Designing a minibinder for bifunctional protein PyrR

The starting design is a 64-residue minibinder with two helices joined by a loop, both lying against a mostly helical face of its target, PyrR. All structures here are computed, and so is every verdict on whether binding rises, falls or holds steady.

Target: MNTYTKQILSEKELQVMLHRLACELIENHNDFSNTVFIGIQPRGTYLAERLVELLTNEYHIADIPLGLLDITFFRDDFRRTGRPLEANSTAIDFIVENKRVVFIDDVLYTGRSIRAALSAIQSFGRPSEIELLVLIDRRFSRHLPIQPDYSGKQVDAINDERVVVHWKQNDGKDSVEVISKVGELA

Starting binder: QKYDELLEEFEKVLSKIKEKPEKLRESRKKDGSNDNPDYIRFFKKHRKKLDKLVEKIEKSSEEQ

Structure prediction before any mutation:
Amino acid sequence: MNTYTKQILSEKELQVMLHRLACELIENHNDFSNTVFIGIQPRGTYLAERLVELLTNEYHIADIPLGLLDITFFRDDFRRTGRPLEANSTAIDFIVENKRVVFIDDVLYTGRSIRAALSAIQSFGRPSEIELLVLIDRRFSRHLPIQPDYSGKQVDAINDERVVVHWKQNDGKDSVEVISKVGELA
Amino acid sequence: QKYDELLEEFEKVLSKIKEKPEKLRESRKKDGSNDNPDYIRFFKKHRKKLDKLVEKIEKSSEEQ
Repeated sequence: MNTYTKQILSEKELQVMLHRLACELIENHNDFSNTVFIGIQPRGTYLAERLVELLTNEYHIADIPLGLLDITFFRDDFRRTGRPLEANSTAIDFIVENKRVVFIDDVLYTGRSIRAALSAIQSFGRPSEIELLVLIDRRFSRHLPIQPDYSGKQVDAINDERVVVHWKQNDGKDSVEVISKVGELA
Repeated sequence: QKYDELLEEFEKVLSKIKEKPEKLRESRKKDGSNDNPDYIRFFKKHRKKLDKLVEKIEKSSEEQ
């Protein structure tokens, strides 16, 4: 087996990171009266849902609209893989025009998914502002000039390493791990 | 600093954050303002505390 796994955030540390991000969002958005959240499918969905639940149920901030955005047909590589397309559902039932939009994804890598999200959102209106929130920033892997406005943790993973976020409702455990294909460590 | 002590400090900060917003929300209603400086200052203060704790935990992990 050529796989090596290193945990970089435990369940408790991820919980603390979510609260830190929530506090930062409140600092910048106050009562969220003109703010909407959009989770970038498929993986940004879980983080977005956790943040809205935290802000609404634990911090008692009312009525933050949450949308889910599929980017499959907007990626610049969607025709190159030769695989069948697997699309997600876009669910945005609110007006985006003149709103402050917070895009939410779990890992920022090359920035190509964010570029695709910027293209996809155009059909829903023109936001007054778009911010980006990610849990994990692979800061040295960018292909595009894209930076998050909010990030949980910066990770300096190298080639052939993957950063995987595990969410309890999908994976049975909350954690962040780096998985290496090299499998060198005994 | 010991890793377990840092996690206990996180729990204390989280407890204060959860308890305090309810009290501050009531104050906002009486004030009638959406831009209560005490409300924003509270979250900024605790975000900064969490920033420092995250940094300390990262240093502790690197030394192991």

The binder's first helix runs from target Lys12 and Val16 toward Tyr59 and His60, its loop reaches target Asn30, and its second helix returns past target Glu27, Arg20 and Glu13. Each mutant is made from the reference, the best design so far, and compared with it. Replacements always refer to the binder.

1. What does L14T/E22A do? In the first helix, Leu14 rests on target His19, while Glu22 grazes target His60. Prediction: binding is about unchanged, and the reference stays. Thr14 still meets His19, and Ala22 has no lasting contact. A smaller, more polar side chain seems sufficient at position 14.

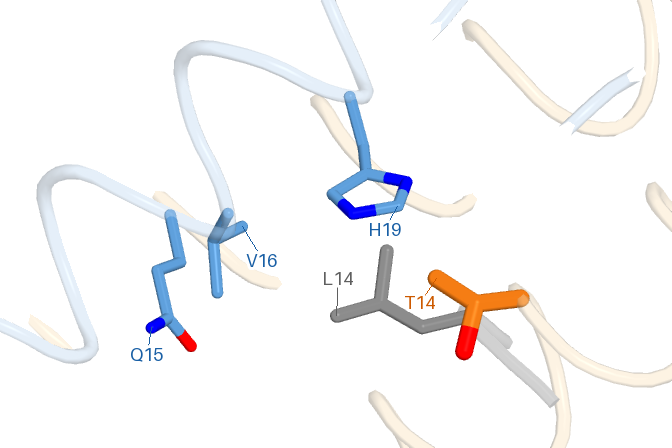
L14T near target Gln15, Val16 and His19, with the old side chain gray, the new one orange and target residues blue. In every panel, a dashed line is a polar contact in that particular model; the text goes by what most predictions agree on, which may be fewer bonds.

2. How does K18E/R25M fare? Lys18 forms a salt bridge with target Glu58, and Arg25 lies against target His60. Prediction: the modelled interaction gets weaker, so the pair is dropped. Glu18 puts a negative charge beside the target's glutamate, Met25 hardly reaches His60, and binder Phe43 leaves target Cys23. Charge repulsion is a plausible contributor.

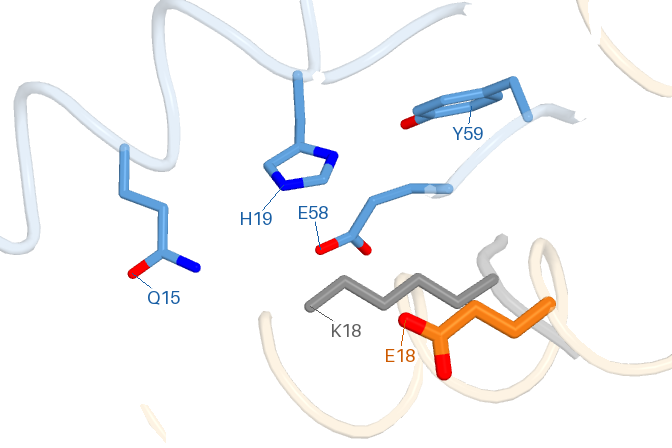
K18E near target Gln15, His19, Glu58 and Tyr59.

3. What follows from F10L/D35Q? Phe10 sits on target Val16, and Asp35, in the loop, hydrogen-bonds to target Asn30. Prediction: this mutant is expected to be a much weaker binder and is set aside. Leu10 keeps Val16, but Gln35 only brushes target Asn30 and Asp31. The smaller hydrophobic surface, the missing hydrogen bond or both may be responsible.

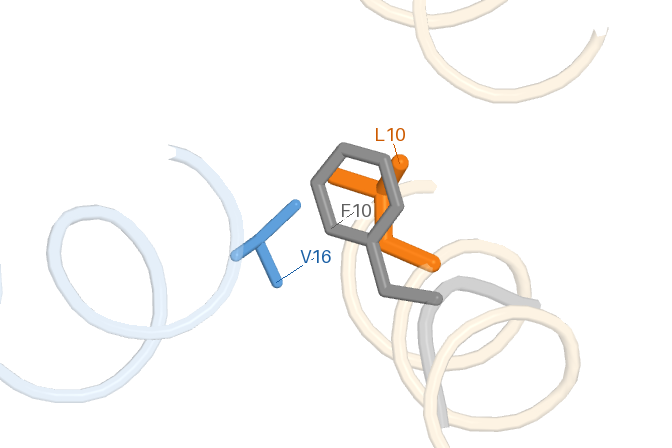
F10L near target Val16.

4. And K18G/R47Y? Lys18 pairs with target Glu58, while Arg47, in the second helix, lies on target Cys23 and Glu24 and forms a salt bridge with Glu27. Prediction: it binds far worse in the model and is discarded. No reliable pose emerges, so new contacts cannot be read. Two positive charges that faced acidic partners are gone, and glycine may also loosen the helix.

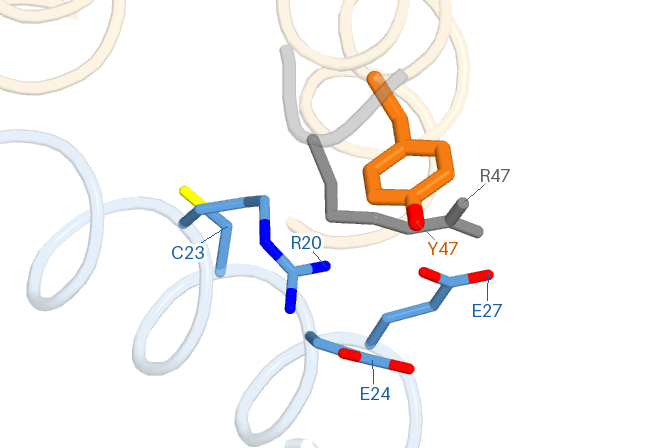
R47Y near target Arg20, Cys23, Glu24 and Glu27, with the mutant overlaid on the reference pose.

5. What comes of P21A/I40K? Pro21, within the first helix, just reaches target Tyr59, and Ile40 rests on target Asn30. Prediction: the modelled interaction gets stronger, and this mutant becomes the reference. Ala21 nestles against target Tyr59 and Ile61, while Lys40 skims target Glu27. Binder Arg47 shifts from target Cys23 to Arg20, and binder Val54 gains target Val16. Alanine may allow a more regular helix and a closer fit, though its effect cannot be separated from the lysine's.

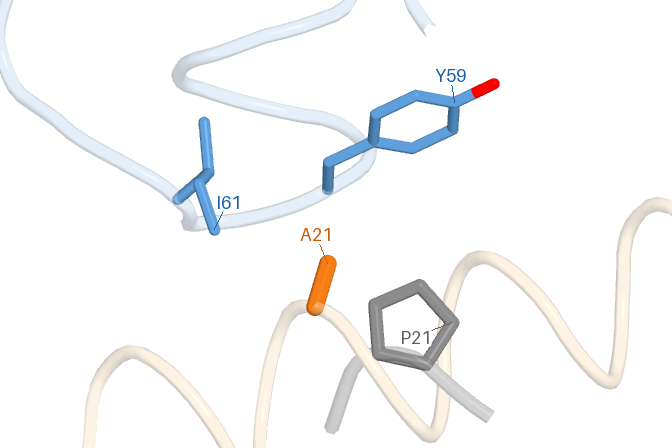
P21A near target Tyr59 and Ile61.

6. Does F43W/E58A change anything? Phe43 covers target Cys23, Ile26 and Glu27, and binder Glu58 pairs with target Lys153. Prediction: the replacements are tolerated without gain and are not kept. The pose shifts, with Trp43 covering the same residues and Ala58 scarcely touching Lys153. The patch apparently accepts a larger ring, and the salt bridge seems dispensable here.

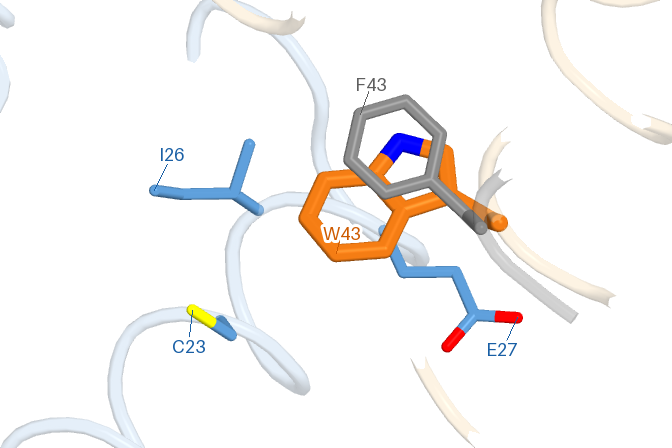
F43W near target Cys23, Ile26 and Glu27, with the old binder overlaid on the new pose.

7. How about L50Y/D51E? Leu50 fits against target Val16, His19 and Arg20, and Asp51 forms a salt bridge with that arginine. Prediction: this is a much poorer predicted binder, so the reference stands. Tyr50 trades Val16 for target Cys23, while Glu51 loses the bridge and approaches the like charge of target Glu24. Size may matter at both positions, even with the charge preserved.

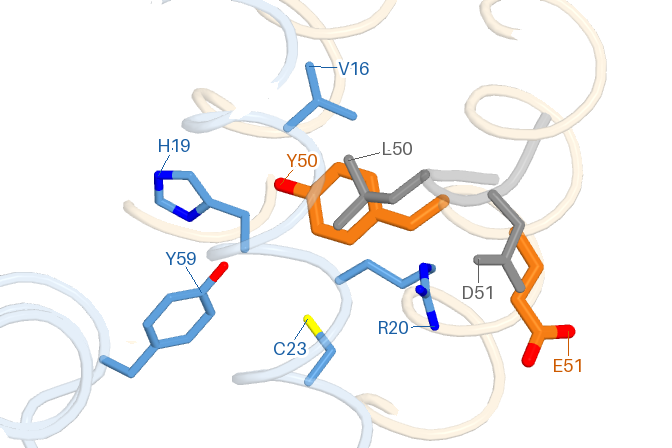
L50Y/D51E near target Val16, His19, Arg20, Cys23 and Tyr59.

8. What happens with F10L/Y39R? Phe10 now spans target Lys12, Gln15, Val16 and His19. Tyr39 touches target Ile26 and Asn30, hydrogen-bonding to the latter. Prediction: the pair is damaging and is not adopted. Leu10 reaches only Lys12 and Val16, and Arg39 keeps Asn30 but loses Ile26. Giving up two aromatic rings probably leaves less of the target covered.

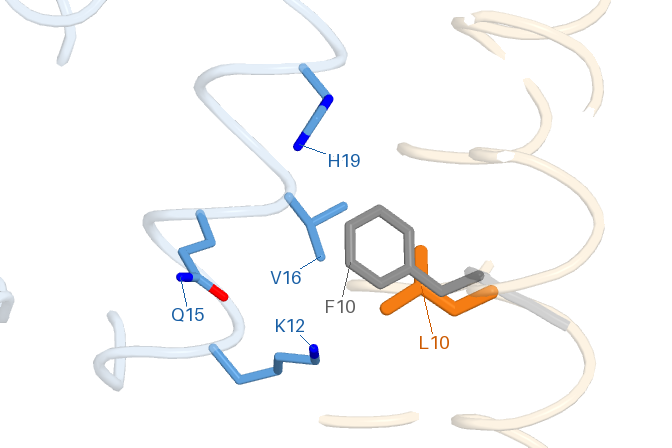
F10L near target Lys12, Gln15, Val16 and His19.

9. Where does E22D/K44H lead? Glu22 lightly touches target Tyr59 and His60, and Lys44 lies along target Glu27. Prediction: a weaker binder is expected, and the reference remains. Asp22 brushes only His60, while His44 gains a hydrogen bond to Glu27. These contacts do not explain the decline, though aspartate generally suits helices less than glutamate does.

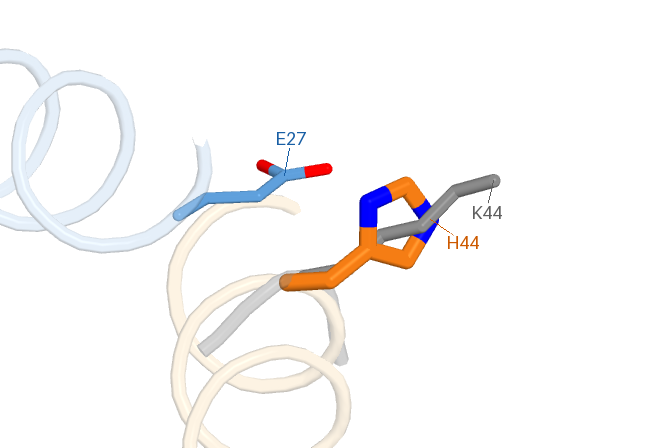
K44H near target Glu27.

10. What is the effect of L7W/F43L? Leu7 leans on target Lys12, and Phe43 covers target Cys23, Ile26 and Glu27. Prediction: the modelled interaction gets much weaker, and neither replacement is kept. Trp7 extends to target Glu13 and Val16, but binder Phe10 loses target Lys12, Gln15 and His19, and Leu43 no longer reaches Glu27. The tryptophan may displace Phe10, and leucine may underfill a site that accepts aromatic rings.

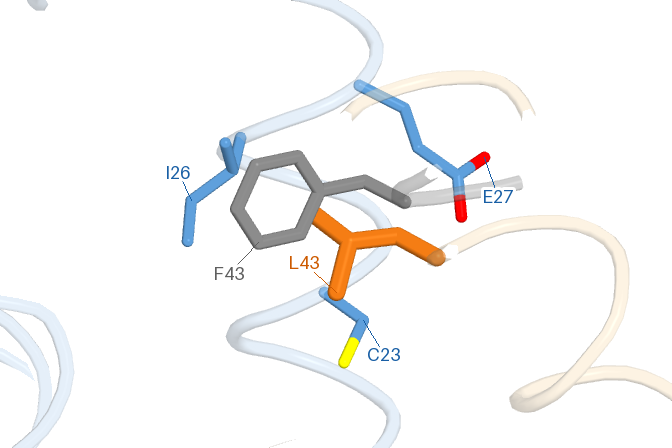
F43L near target Cys23, Ile26 and Glu27.

11. How does R28P/K44Y compare? Arg28, late in the first helix, touches target Asp31 and hydrogen-bonds to the backbone of target Ile61. Lys44 lies along target Glu27. Prediction: binding is much the same, leaving the reference in place. Pro28 has no stable contact, and Tyr44 barely meets Glu27. Gains elsewhere, including a salt bridge from binder Glu11 to target Lys12, may offset the losses.

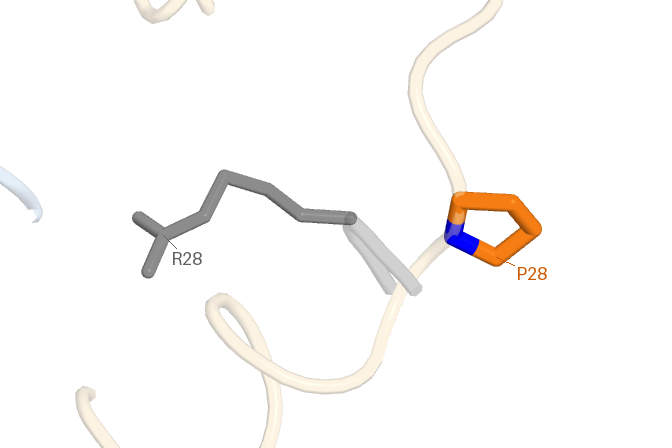
R28P, with the old binder overlaid on the new pose and no target residue near enough to draw.

12. What about R25M/I57Q? Arg25 lies on target His60 and hydrogen-bonds to its backbone, while Ile57 rests on target Glu13. Prediction: the pair is strongly damaging and is dropped. Met25 touches His60 without that bond. Gln57 adds a hydrogen bond to Glu13, but binder Val54 loses target Val16. The new bond may be poor compensation for the lost one and for looser hydrophobic packing.

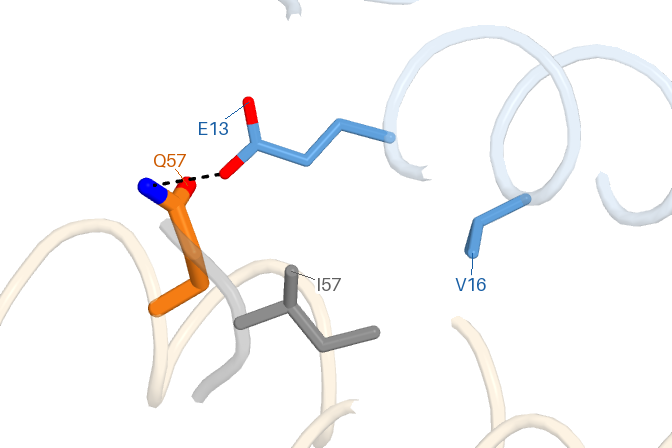
I57Q near target Glu13 and Val16.

13. What does L14T/S61R bring? Leu14 rests on target His19, and Ser61, toward the end of the second helix, hardly reaches target Glu13. Prediction: this is a better predicted binder and becomes the reference. Thr14 keeps His19, while Arg61 lies against target Ser10 and forms a salt bridge with Glu13, although binder Lys18 loses its bridge to target Glu58. Long, positive arginine suits this acidic spot, but neither replacement is tested alone.

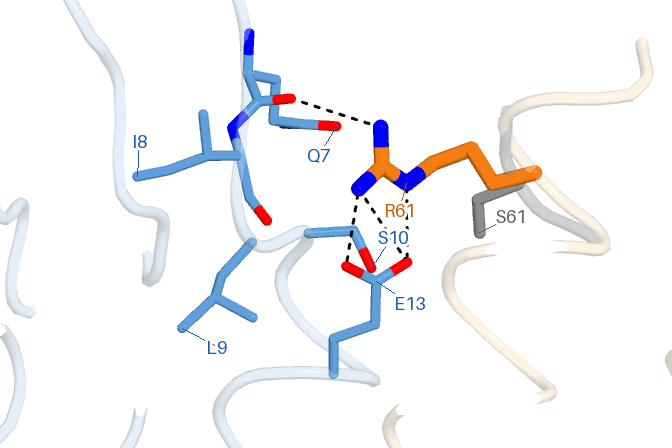
S61R near target Gln7, Ile8, Leu9, Ser10 and Glu13.

14. How does L50R/D51G turn out? Leu50 contacts target Val16, His19 and Arg20, and Asp51 pairs with that arginine. Prediction: a far weaker binder is expected, so the reference holds. The model finds no dependable pose. Plausibly, Arg50 brings positive charge toward the target's arginine just as Gly51 removes its acidic partner and softens the helix.

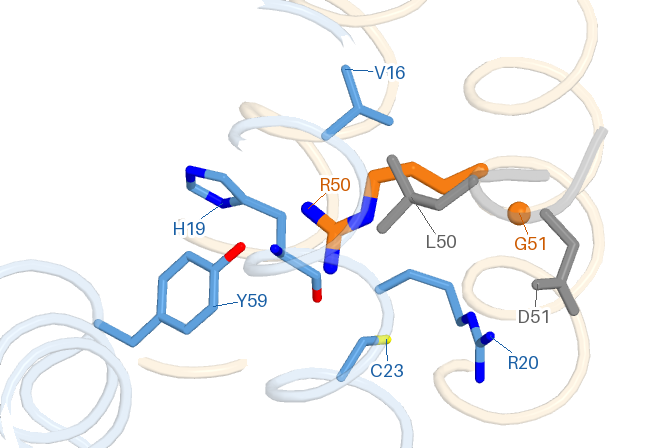
L50R/D51G near target Val16, His19, Arg20, Cys23 and Tyr59, with the mutant overlaid on the reference pose.

15. Does L7Q/K44R make a difference? Leu7 touches target Lys12, and Lys44 touches target Glu27. Prediction: the modelled interaction holds steady, and the mutant is not carried forward. Gln7 has no persistent contact, while Arg44 forms a salt bridge with Glu27. Loss and gain may cancel, or both may be minor.

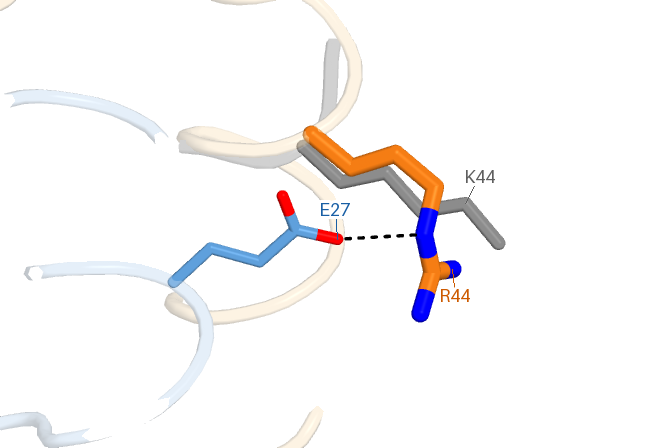
K44R near target Glu27.

16. And Q1G/R47Q? Gln1 has no regular contact with the target, while Arg47 lies across target Arg20, Cys23 and Glu24 and pairs with Glu27. Prediction: the mutant binds worse in the model and is set aside. Gly1 also stays clear. Gln47 makes hydrogen bonds to the target backbone at Arg20 and Glu24, but loses Cys23 and the salt bridge. A neutral side chain probably serves this acidic patch less well.

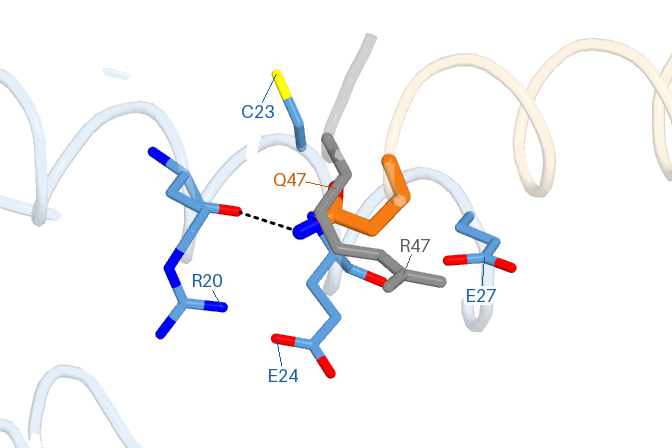
R47Q near target Arg20, Cys23, Glu24 and Glu27.

17. What results from F10L/K40Y? Phe10 covers target Gln15, Val16 and His19, and Lys40 rests on target Glu27. Prediction: the modelled interaction gets far weaker, and the reference is retained. Leu10 touches only Val16, Tyr40 grazes Glu27, and binder Arg25 and Asn34 lose hydrogen bonds to target His60 and Asn30. Every mutant containing F10L declines, which suggests the ring matters, though another replacement always accompanies it.

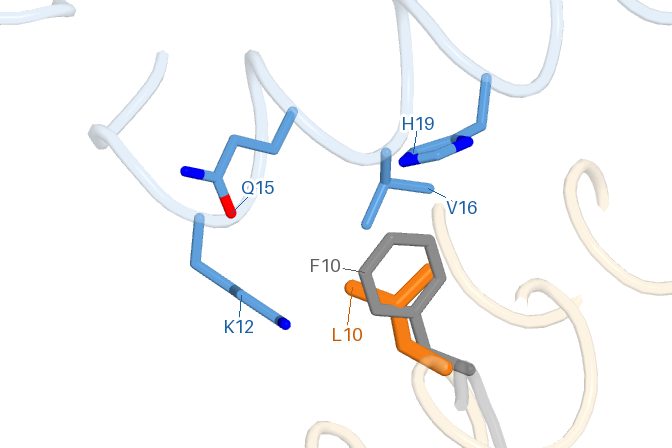
F10L near target Lys12, Gln15, Val16 and His19.

The best design is mutant 13, carrying L14T/P21A/I40K/S61R. It is predicted to bind far better than the starting design, with a confidently modelled interface.

Final binder: QKYDELLEEFEKVTSKIKEKAEKLRESRKKDGSNDNPDYKRFFKKHRKKLDKLVEKIEKSREEQ

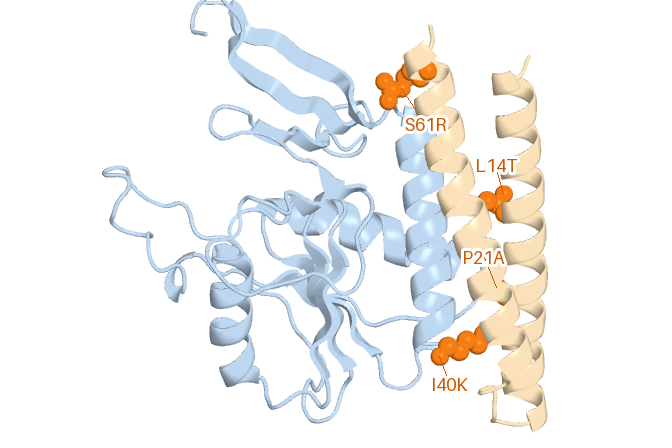
The final complex, with the target pale blue, the binder pale orange and side chains that differ from the start shown as orange spheres.

What does PyrR want from a binder? With the caution that replacements come in pairs, the predictions favor hydrophobic cover along the target helix: phenylalanine at binder position 10 over target Val16 and His19, leucine at 50 beside it, and an aromatic ring at 43 over target Cys23 and Ile26. They also favor matched charges, with binder Arg47 facing target Glu27, Asp51 facing target Arg20 and Arg61 facing target Glu13. At the other edge, binder Ala21 fits against target Tyr59 and Ile61, and Arg25 holds the backbone of target His60.

The predictions argue against shrinking the rings at binder positions 10 and 43, disturbing the Leu50 and Asp51 pair, removing the charge at 47, or placing acidic side chains beside target Glu24 or Glu58. An added hydrogen bond does not by itself ensure better predicted binding.